# An Antibody Fv Against Archaeal Translation Initiation Factor 5A: Side-Chain Chemistry at a Mixed Strand Surface

The site examined here posed a mixed chemical problem. Its strands exposed greasy side chains (V74, V78, M88, L95) beside an aromatic ring (Y93), but polar Q76 lay among them, and E113 and R129 placed opposite charges near one edge. A binder had to cover the greasy surface without stranding the polar and charged groups. The target was translation initiation factor 5A from Archaea, and the binder was an antibody Fv, a paired VH and VL. Structures and binding effects alike were computed, the effects by scoring interfaces that a model had generated; nothing was measured.

Target sequence: MSQEQVEAKHFKKGSYIMIDEVPCRVVDNAKSAPGKHGHLKCKIEAIGIIDNKKRMIMKPGPAKIPSPIVDKRVGQVVSISGDTAQLMDMTTYELFETQIPDEFKSAVQEGKEVDYWVIATVKAIMGVR

Starting design: VH: QVQLKESGPGLVQPSQTLSLTCTVSGFSLPVYVDNWVRQATGRGLEWMGGVNVTGTTHYNSALKSRLTITRDTSKSQVFLKMHSLQSEDTATYYCARPEVREGVPGQGMSAWGQGTTVTVSS VL: DIQMTQSPASLSASLGETVTIECRASEDIDRALAWYQQKPGKSPQLLIYNADTLETGVPSRFSGSGSGTQYSLKINSLQSEDVASYFCQHNDARMATFGGGTKLELK

Folding the sequences together gives this model.
Amino acid sequence: MSQEQVEAKHFKKGSYIMIDEVPCRVVDNAKSAPGKHGHLKCKIEAIGIIDNKKRMIMKPGPAKIPSPIVDKRVGQVVSISGDTAQLMDMTTYELFETQIPDEFKSAVQEGKEVDYWVIATVKAIMGVR
Amino acid sequence: QVQLKESGPGLVQPSQTLSLTCTVSGFSLPVYVDNWVRQATGRGLEWMGGVNVTGTTHYNSALKSRLTITRDTSKSQVFLKMHSLQSEDTATYYCARPEVREGVPGQGMSAWGQGTTVTVSS
Amino acid sequence: DIQMTQSPASLSASLGETVTIECRASEDIDRALAWYQQKPGKSPQLLIYNADTLETGVPSRFSGSGSGTQYSLKINSLQSEDVASYFCQHNDARMATFGGGTKLELK
């Protein structure tokens, strides 16, 4: 698992950010003038990559925040049990289970290849090929 | 320790169909891909094709038109069927599979059968 | 299909020499590359996987390197038991293409 510390002022739309231990994609970073004695303030809005929930934090511009490394991979669906798929990584052969997002439930079938991401120890289906 | 053993006829006539069986035994983690590889005497290794745990097959494009690989998971067997044999199909035929390792690309085929020699008499 | 081009096809070297075998892929294979040793009458034996990782039990005089489309196998301090044929291979869950092989002999 790889993460790097990034100053709040350096996050841009499309950057990856950890908020409350959840990997998110930044959708906005509004910077406001400091008060009489403070640093530039950053209002960062982001959407959870896996849960699609909106999050917002306020941080001073120099504050360091973890930014996860996103590793994009391809897997093949080996089996399906309820809302869970077992995948095999098409490069490494690693077998693992992950949840099938509702938007992909009709498309995820045994034998299909899927795009999945490895983010902050979580493996998540992001597309069906 | 996983063990692979190839079996089939040693001598086949031209234009006939080759049928080979690879029998897998011993303890192993889930099978990812079982492969067939052949080698003519004094020549290099030629990957023929493979079948994975879902039954999905991939073939060497040069052989695809006459090659079928199948699997029977209940018997831990993988099969090779190749039509229209010619003398240049004379070779030792191996089955081989990768070992399960933590996620790195290019795992390699760590387990090989001893091979079975097939002669196509002209 | 990905094509693997291996060179040289044959190689003669003396005991104690360092030899290098090259392997080129027709496209970027992102280190999905293995090396094998095969002695006469025997099945191939895996030497190196993931371009540079030694298989268990392989002597440290063997090393692999490379990235993208260019890869090498190096044998330092050649021993008599290293007389064999050597093959590179790209493999993943879809394919397992071998290079043409290198026959290594002692002078």
């Amino acid at each position: 698992m790889s993460q790097e510390q990034v100053e709040a002022k350096h996050f841009k739309k499309g950057s990856y950010i950890m908020i409350d231990e959840v990997p998110c994609r930044v959708v906005d970073n509004a910077k406001s003038a400091p008060g009489k004695h403070g640093h530039l303030k950053c209002k960062i809005e982001a959407i959870g990559i896996i849960d699609n929930k909106k999050r917002m934090i306020m941080k001073p511009g120099p504050a360091k925040i973890p930014s996860p490394i996103v590793d994009k991979r391809v897997g093949q669906v080996v089996s399906i049990s309820g809302d869970t798929a077992q995948l095999m990584d098409m490069t490494t052969y690693e077998l693992f289970e992950t949840q099938i997002p509702d938007e992909f439930k009709s498309a995820v079938q045994e034998g299909k290849e899927v795009d999945y991401w490895v983010i902050a120890t979580v493996k998540a289906i992001m597309g069906v090929r | 320790q996983v063990q692979l053993k190839e079996s089939g006829p040693g001598l086949v006539q031209p234009s006939q169909t080759l049928s080979l069986t690879c029998t897998v035994s011993g303890f192993s983690l889930p099978v990812y891909v079982d492969n067939w590889v052949r080698q003519a005497t004094g020549r290099g290794l030629e990957w023929m094709g493979g079948v994975n745990v879902t039954g999905t097959t991939h073939y060497n494009s040069a052989l695809k038109s006459r090659l079928t690989i199948t699997r029977d998971t209940s018997k831990s067997q993988v099969f090779l069927k190749m039509h229209s044999l010619q003398s240049e199909d004379t070779a030792t035929y191996y089955c081989a599979r990768p070992e399960v390792r933590e996620g790195v690309p290019g795992q390699g085929m760590s387990a090989w059968g001893q091979g079975t020699t097939v002669t196509v008499s002209s | 299909d990905i094509q693997m081009t291996q060179s040289p096809a044959s190689l003669s070297a003396s005991l104690g020499e360092t030899v290098t075998i090259e392997c080129r892929a027709s496209e970027d294979i992102d280190r999905a590359l293995a090396w094998y040793q095969q002695k006469p009458g025997k099945s191939p034996q895996l030497l190196i996987y993931n371009a540079d990782t030694l298989e268990t039990g392989v002597p440290s005089r063997f090393s692999g390197s490379g990235s993208g489309t260019q890869y090498s196998l190096k044998i330092n301090s050649l021993q008599s038991e290293d007389v064999a044929s050597y093959f590179c291979q790209h493999n993943d869950a879809r394919m397992a293409t071998f290079g043409g092989g290198t026959k290594l002999e002692l002078k």

Residues are numbered sequentially along each chain. In the starting model, VH covered Y93 and V78 and hydrogen-bonded to Q76, while the third VL loop, CDR-L3, lay along M90 and Y93 and reached E113. Each variant below was compared with the current lead, which at first was the starting design.

## 1. VL R94F

Assessed in CDR-L3, R94F was predicted to underperform the current lead by a wide margin, and the starting design was retained. R94 had rested against target M90 and formed a salt bridge with target E113, although it also sat near the like charge of target R129. The variant gave no reliably placed interface, so its new contacts could not be read. A likely reason for the loss is that phenylalanine, being uncharged, cannot replace the salt bridge.

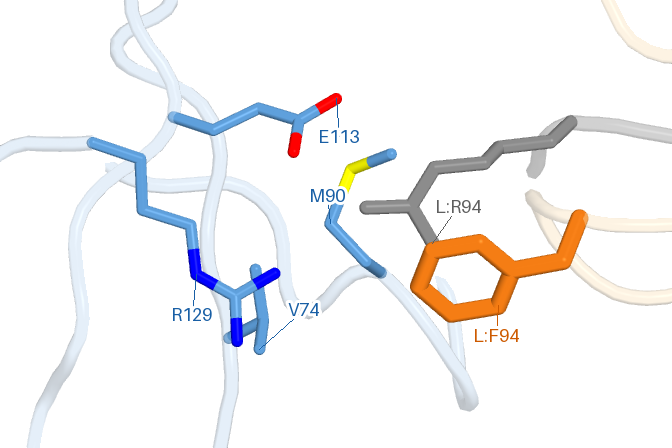
VL R94F, with the old side chain in gray, the new one in orange and target residues V74, M90, E113 and R129 in blue. Here and below, any dashes link polar atoms that lie close in one sampled model; the description keeps to bonds found in a majority of the models.

## 2. VH T54S

It would seem that T54S, in CDR-H2, left the predicted affinity for the target lower, and the edit was not kept. T54 had touched target V78. Serine retains the hydroxyl but lacks threonine's methyl group, so the loss may reflect poorer cover of the valine. The variant's own interface was not modelled with confidence, which leaves that reading tentative.

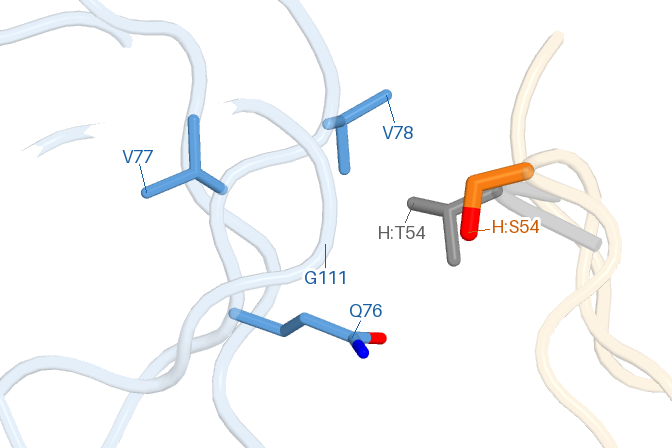
VH T54S laid onto the earlier design's pose, with target residues Q76, V77, V78 and G111.

## 3. VH V33I

V33I, within the CDR-H1 part of the binding region, strongly favored binding to the target by prediction, and the variant became the current lead. Both valine and isoleucine lay against the ring of target Y93. The added carbon may have filled that contact a little better. A backbone-to-backbone hydrogen bond also appeared between VH V104 and target T92, away from the edited side chain.

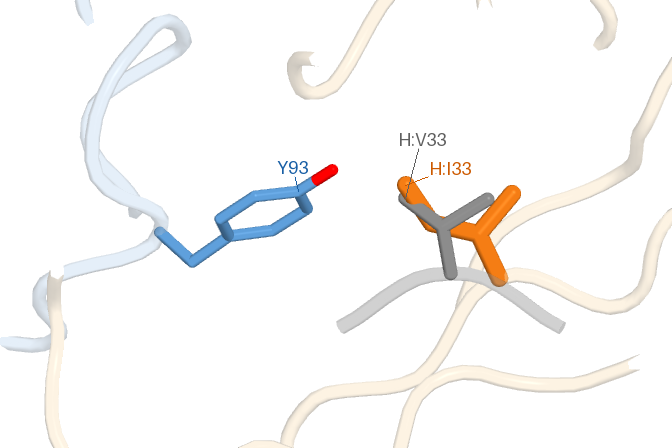
VH V33I, with target residue Y93.

## 4. VH P98V

Assessed in CDR-H3, P98V was predicted to outperform the current lead, and it was carried forward. P98 had made no steady contact with the target in that lead, whereas V98 settled against target Y93, a plausible gain in greasy contact.

The surroundings shifted too. VH V31 moved its contact from target M88 to V78, and VH T54 gained a hydrogen bond to target Q76 and a contact with G111. In exchange, the V104 backbone bond to target T92 was lost, as was the contact between VH P105 and that threonine.

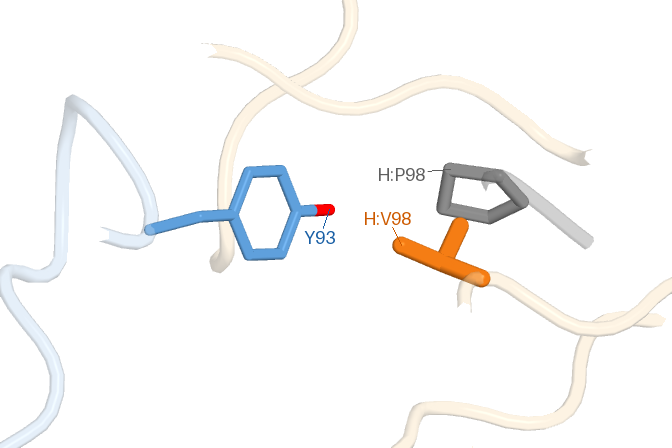
VH P98V, with target residue Y93.

## 5. VH I33V/N52I/E102I and VL A93V

It would seem that these four edits, taken together, left the predicted affinity for the target higher; the variant became the current lead. I33V restored the original valine, which still touched target Y93. N52I, in CDR-H2, gave up a hydrogen bond to target Q76 and met M88 instead. E102I, in CDR-H3, turned a marginal approach to target L95 into a proper contact. In CDR-L3, A93V kept its backbone pairing with target M90 and its contacts with M90 and Y93, and added M88.

VH T54 also came to rest against target Q76, to which it was already hydrogen-bonded. The shared trend was more greasy surface against M88 and L95, which may explain the gain, but no single edit can be given the credit.

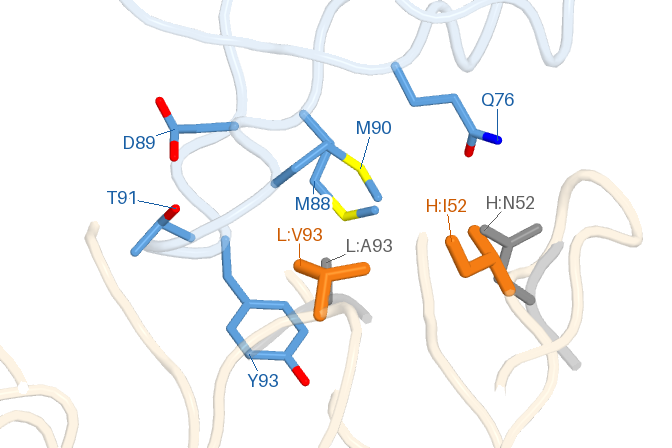
VL A93V and VH N52I, with target residues Q76, M88, D89, M90, T91 and Y93.

## 6. VH R101H and VL N91I/D92N/V93I

R101H with N91I/D92N/V93I, within the binding region, strongly disfavored binding to the target by prediction, and the current lead stood. N91 had hydrogen-bonded to target Y93 and lain against it; I91 made only slight contact. I93 still met target M88, M90 and Y93 but lost the backbone pairing with M90. VH I52 also lost its contact with M88.

By contrast, N92 kept the contacts of D92, and position 101 stayed at the margin of target L95. Isoleucine's inability to replace the polar contact of N91 may have contributed, but the edits were not separated.

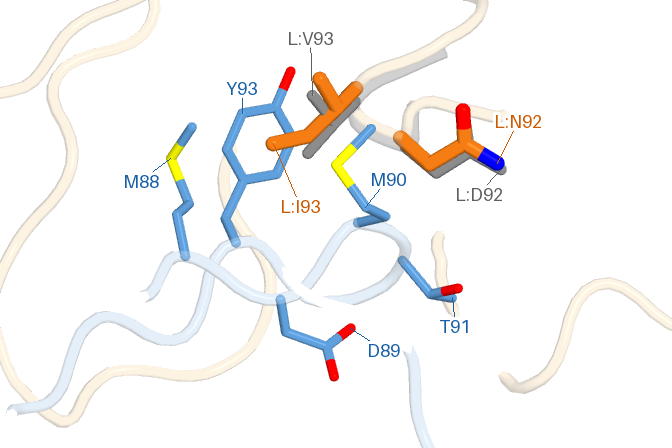
VL V93I and D92N, with target residues M88, D89, M90, T91 and Y93.

## 7. VH V31L/T56V/R101K and VL R94Q

Assessed together, V31L/T56V/R101K and R94Q were predicted to fall far short of the current lead, which was kept. Before the edits, VH V31 covered target V78 and L95, VH T56 hydrogen-bonded to Q76, and VL R94 held its salt bridge with E113. The variant's interface was too uncertain to show what replaced them. Valine has no side-chain group for hydrogen bonding and glutamine carries no charge, so two polar contacts were probably weakened, though their separate costs remain unknown.

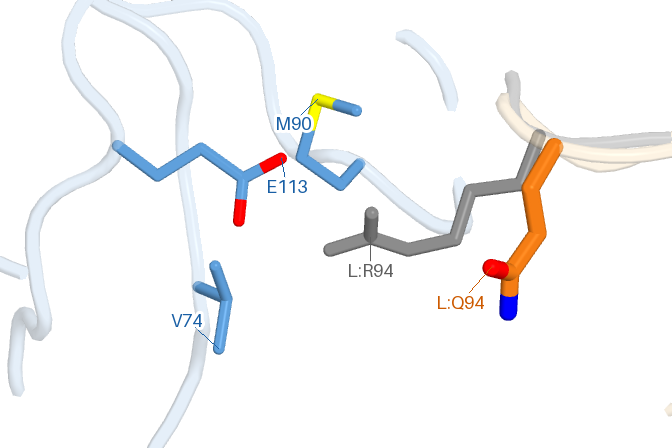
VL R94Q laid onto the earlier design's pose, with target residues V74, M90 and E113.

## 8. VH V31N/R101Y/G106Y and VL N91D

It would seem that V31N/R101Y/G106Y with N91D left the predicted affinity for the target much lower, and none of the edits was adopted. V31N put a polar amide where valine had met target V78 and L95, a poor match for a greasy patch. R101Y and G106Y introduced bulky rings at positions that had only grazed target L95 and T92, and N91D put a negative charge where asparagine had bonded to Y93. No dependable interface was obtained, so the fault could not be assigned.

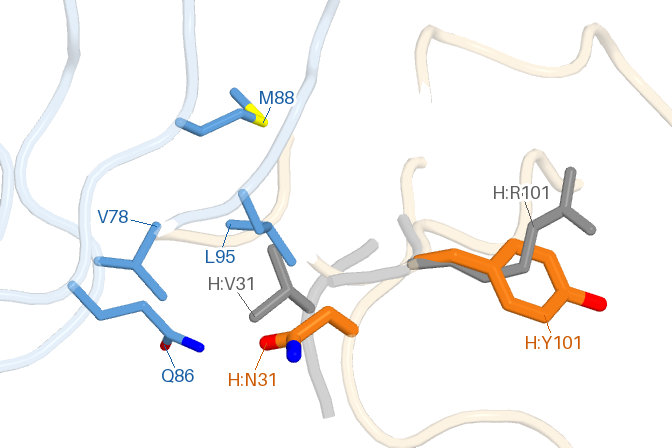
VH V31N and R101Y, with target residues V78, Q86, M88 and L95.

## 9. VL D92N

D92N, within CDR-L3, had a neutral influence on binding to the target by prediction, and the current lead was left unchanged. Both residues touched target T91, and both hydrogen-bonded to Y93 through their own backbone. That bond does not use the side chain, which may be why removing the charge mattered so little. The result also makes D92N an unlikely main cause of the loss seen when it was combined with N91I, V93I and VH R101H.

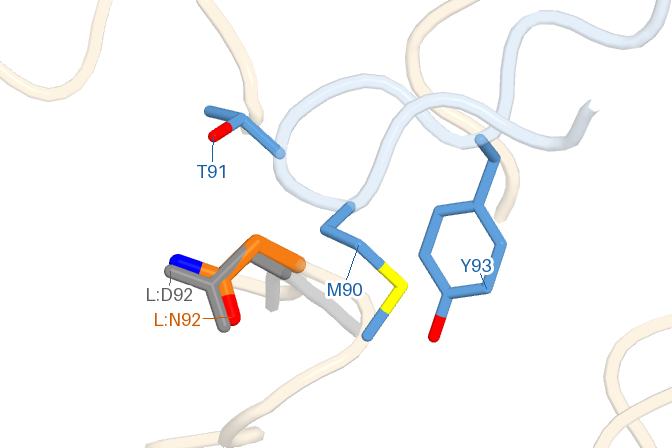
VL D92N, with target residues M90, T91 and Y93.

## 10. VH V31T/T54H/I102L and VL N91F

Assessed as a set, V31T/T54H/I102L and N91F were predicted to underperform the current lead severely, and the set was dropped. T31 kept the contacts with target V78 and L95, and L102 added F96 to L95. H54, however, exchanged the hydrogen bond to target Q76 for one to the backbone of V78, and F91 touched Y93 without the former hydrogen bond.

Elsewhere, VL R94 gave up its salt bridge with target E113 for a hydrogen bond to T91, and the VL D92 backbone bond to Y93 disappeared. The lost polar contacts offer a possible explanation, not an assignment to any one edit.

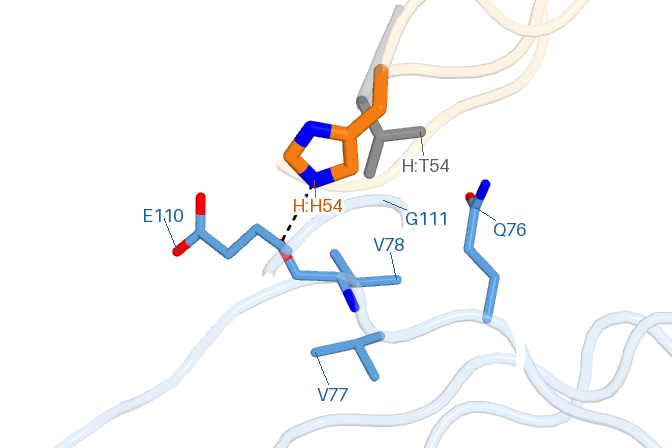
VH T54H, with target residues Q76, V77, V78, E110 and G111.

## 11. VL V93G

It would seem that V93G left the predicted affinity for the target far lower, so V93 was retained. The valine had covered target M88, M90 and Y93 while its backbone paired with M90. Glycine has no side chain to offer those greasy neighbors, which probably accounts for part of the loss. The variant gave no trustworthy interface in which to check whether the backbone pairing survived.

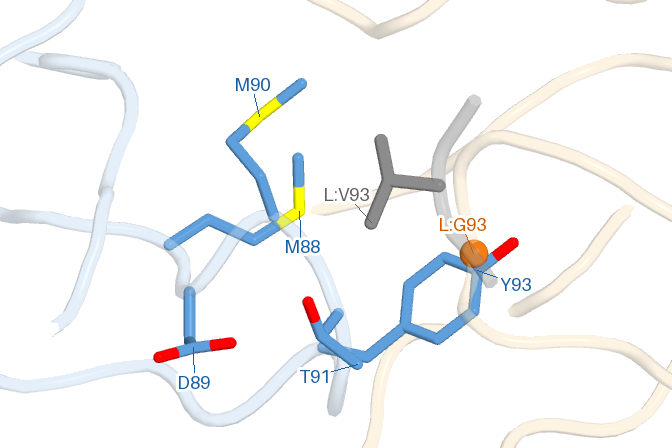
VL V93G laid onto the earlier design's pose, with target residues M88, D89, M90, T91 and Y93.

## 12. VL V93Y

V93Y, at the same place in the binding region, also strongly disfavored binding to the target by prediction, and the current lead was unaltered. Here the change was toward bulk. Tyrosine is much larger than valine and may not have fitted among target M88, M90 and Y93. Its interface was again poorly determined, so a clash can be suspected but not shown.

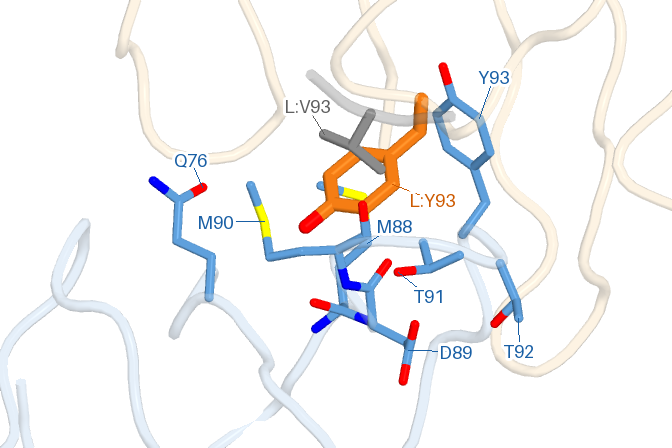
VL V93Y laid onto the earlier design's pose, with target residues Q76, M88, D89, M90, T91, T92 and Y93.

## 13. VH I52L/V100A/R101H and VL R94K

Assessed together, I52L/V100A/R101H and R94K were predicted to perform far worse than the current lead, and they were not carried forward. L52 still met target M88, and K94 preserved the contact with M90, the salt bridge with E113 and the nearby like charge of R129. H101 even gained a backbone pairing with target L95. The visible loss was at position 100, where the smaller alanine kept Y93 and L95 but no longer reached M88. That alone hardly explains so large a drop, and the contacts leave the rest unexplained.

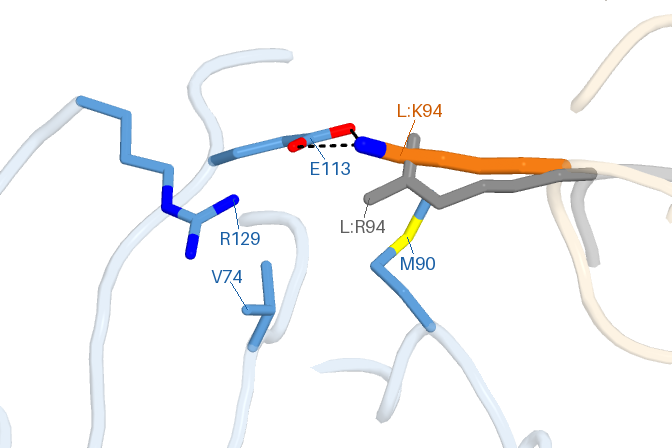
VL R94K, with target residues V74, M90, E113 and R129.

## 14. VH V98A

It would seem that V98A left the predicted affinity for the target lower, and V98 stayed in the current lead. Valine had rested against target Y93, while alanine only skimmed it; its smaller side chain is the likeliest reason. The backbone hydrogen bond from VL D92 to Y93 was also lost.

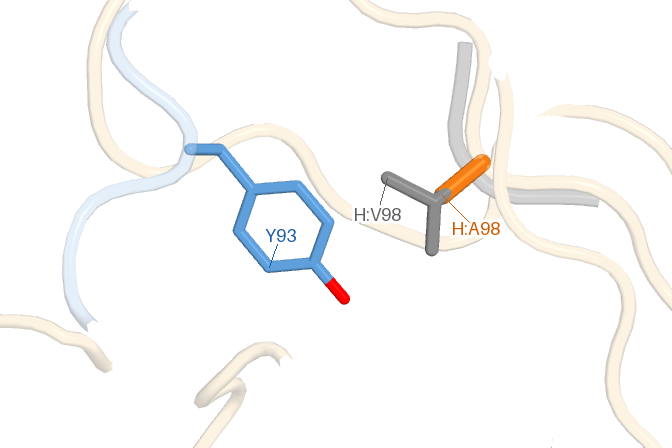
VH V98A, with target residue Y93.

## 15. VH P105H

P105H, within CDR-H3, had a neutral influence on binding to the target by prediction, and P105 was kept. Histidine made a fuller contact with target T92 than proline had. Meanwhile, VL N91 lost both its hydrogen bond to Y93 and its contact with the ring. The gain and the losses may have offset each other.

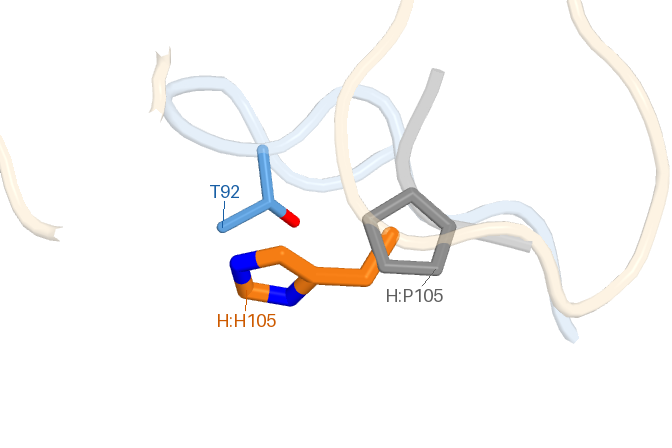
VH P105H, with target residue T92.

## The final design

The best design overall was the variant that joined VH I33V/N52I/E102I and VL A93V to the earlier P98V. It was predicted to be far better than the starting design. Because position 33 had returned to valine, four differences remained: VH N52I, P98V and E102I, and VL A93V.

Final design: VH: QVQLKESGPGLVQPSQTLSLTCTVSGFSLPVYVDNWVRQATGRGLEWMGGVIVTGTTHYNSALKSRLTITRDTSKSQVFLKMHSLQSEDTATYYCARVEVRIGVPGQGMSAWGQGTTVTVSS VL: DIQMTQSPASLSASLGETVTIECRASEDIDRALAWYQQKPGKSPQLLIYNADTLETGVPSRFSGSGSGTQYSLKINSLQSEDVASYFCQHNDVRMATFGGGTKLELK

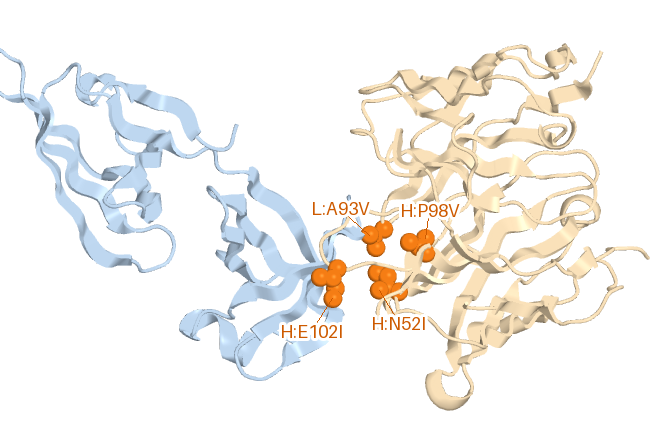
The whole final complex, with the target in pale blue, the binder in pale orange and the side chains that differ from the start as orange spheres.

## What this target wants from a binder

The predictions favored compact, branched greasy side chains over the center of the site. At VH 98, valine was preferred to both proline and alanine against target Y93. At VL 93, valine served well beside M88, M90 and Y93, while glycine and tyrosine were each strongly disfavored. VH 33 accepted valine or isoleucine. Isoleucine at VH 52 and 102 belonged to an improving set, and leucine at either position appeared only in losing sets, so those preferences are less certain. The same caution applies to valine at VH 31 and 100.

Around this center, polar partners seemed worth keeping. Threonine at VH 54 was preferred to serine, and it met both Q76 and V78 in the final model. Threonine at VH 56 also bonded to Q76, but its replacement was never isolated. At VL 94, arginine answered E113, and phenylalanine was strongly disfavored; lysine kept the salt bridge, yet was seen only in a losing set. Asparagine at VL 91 bonded to Y93, and its replacements appeared only in losing sets, but the neutral P105H variant lost that bond too, so its importance remains open.

VL 92 tolerated aspartate or asparagine, and VH 105 proline or histidine. The predictions therefore advise against emptying or overfilling the pocket around VL 93, trimming VH 98 or VH 54, or giving up the charge at VL 94 for an aromatic ring.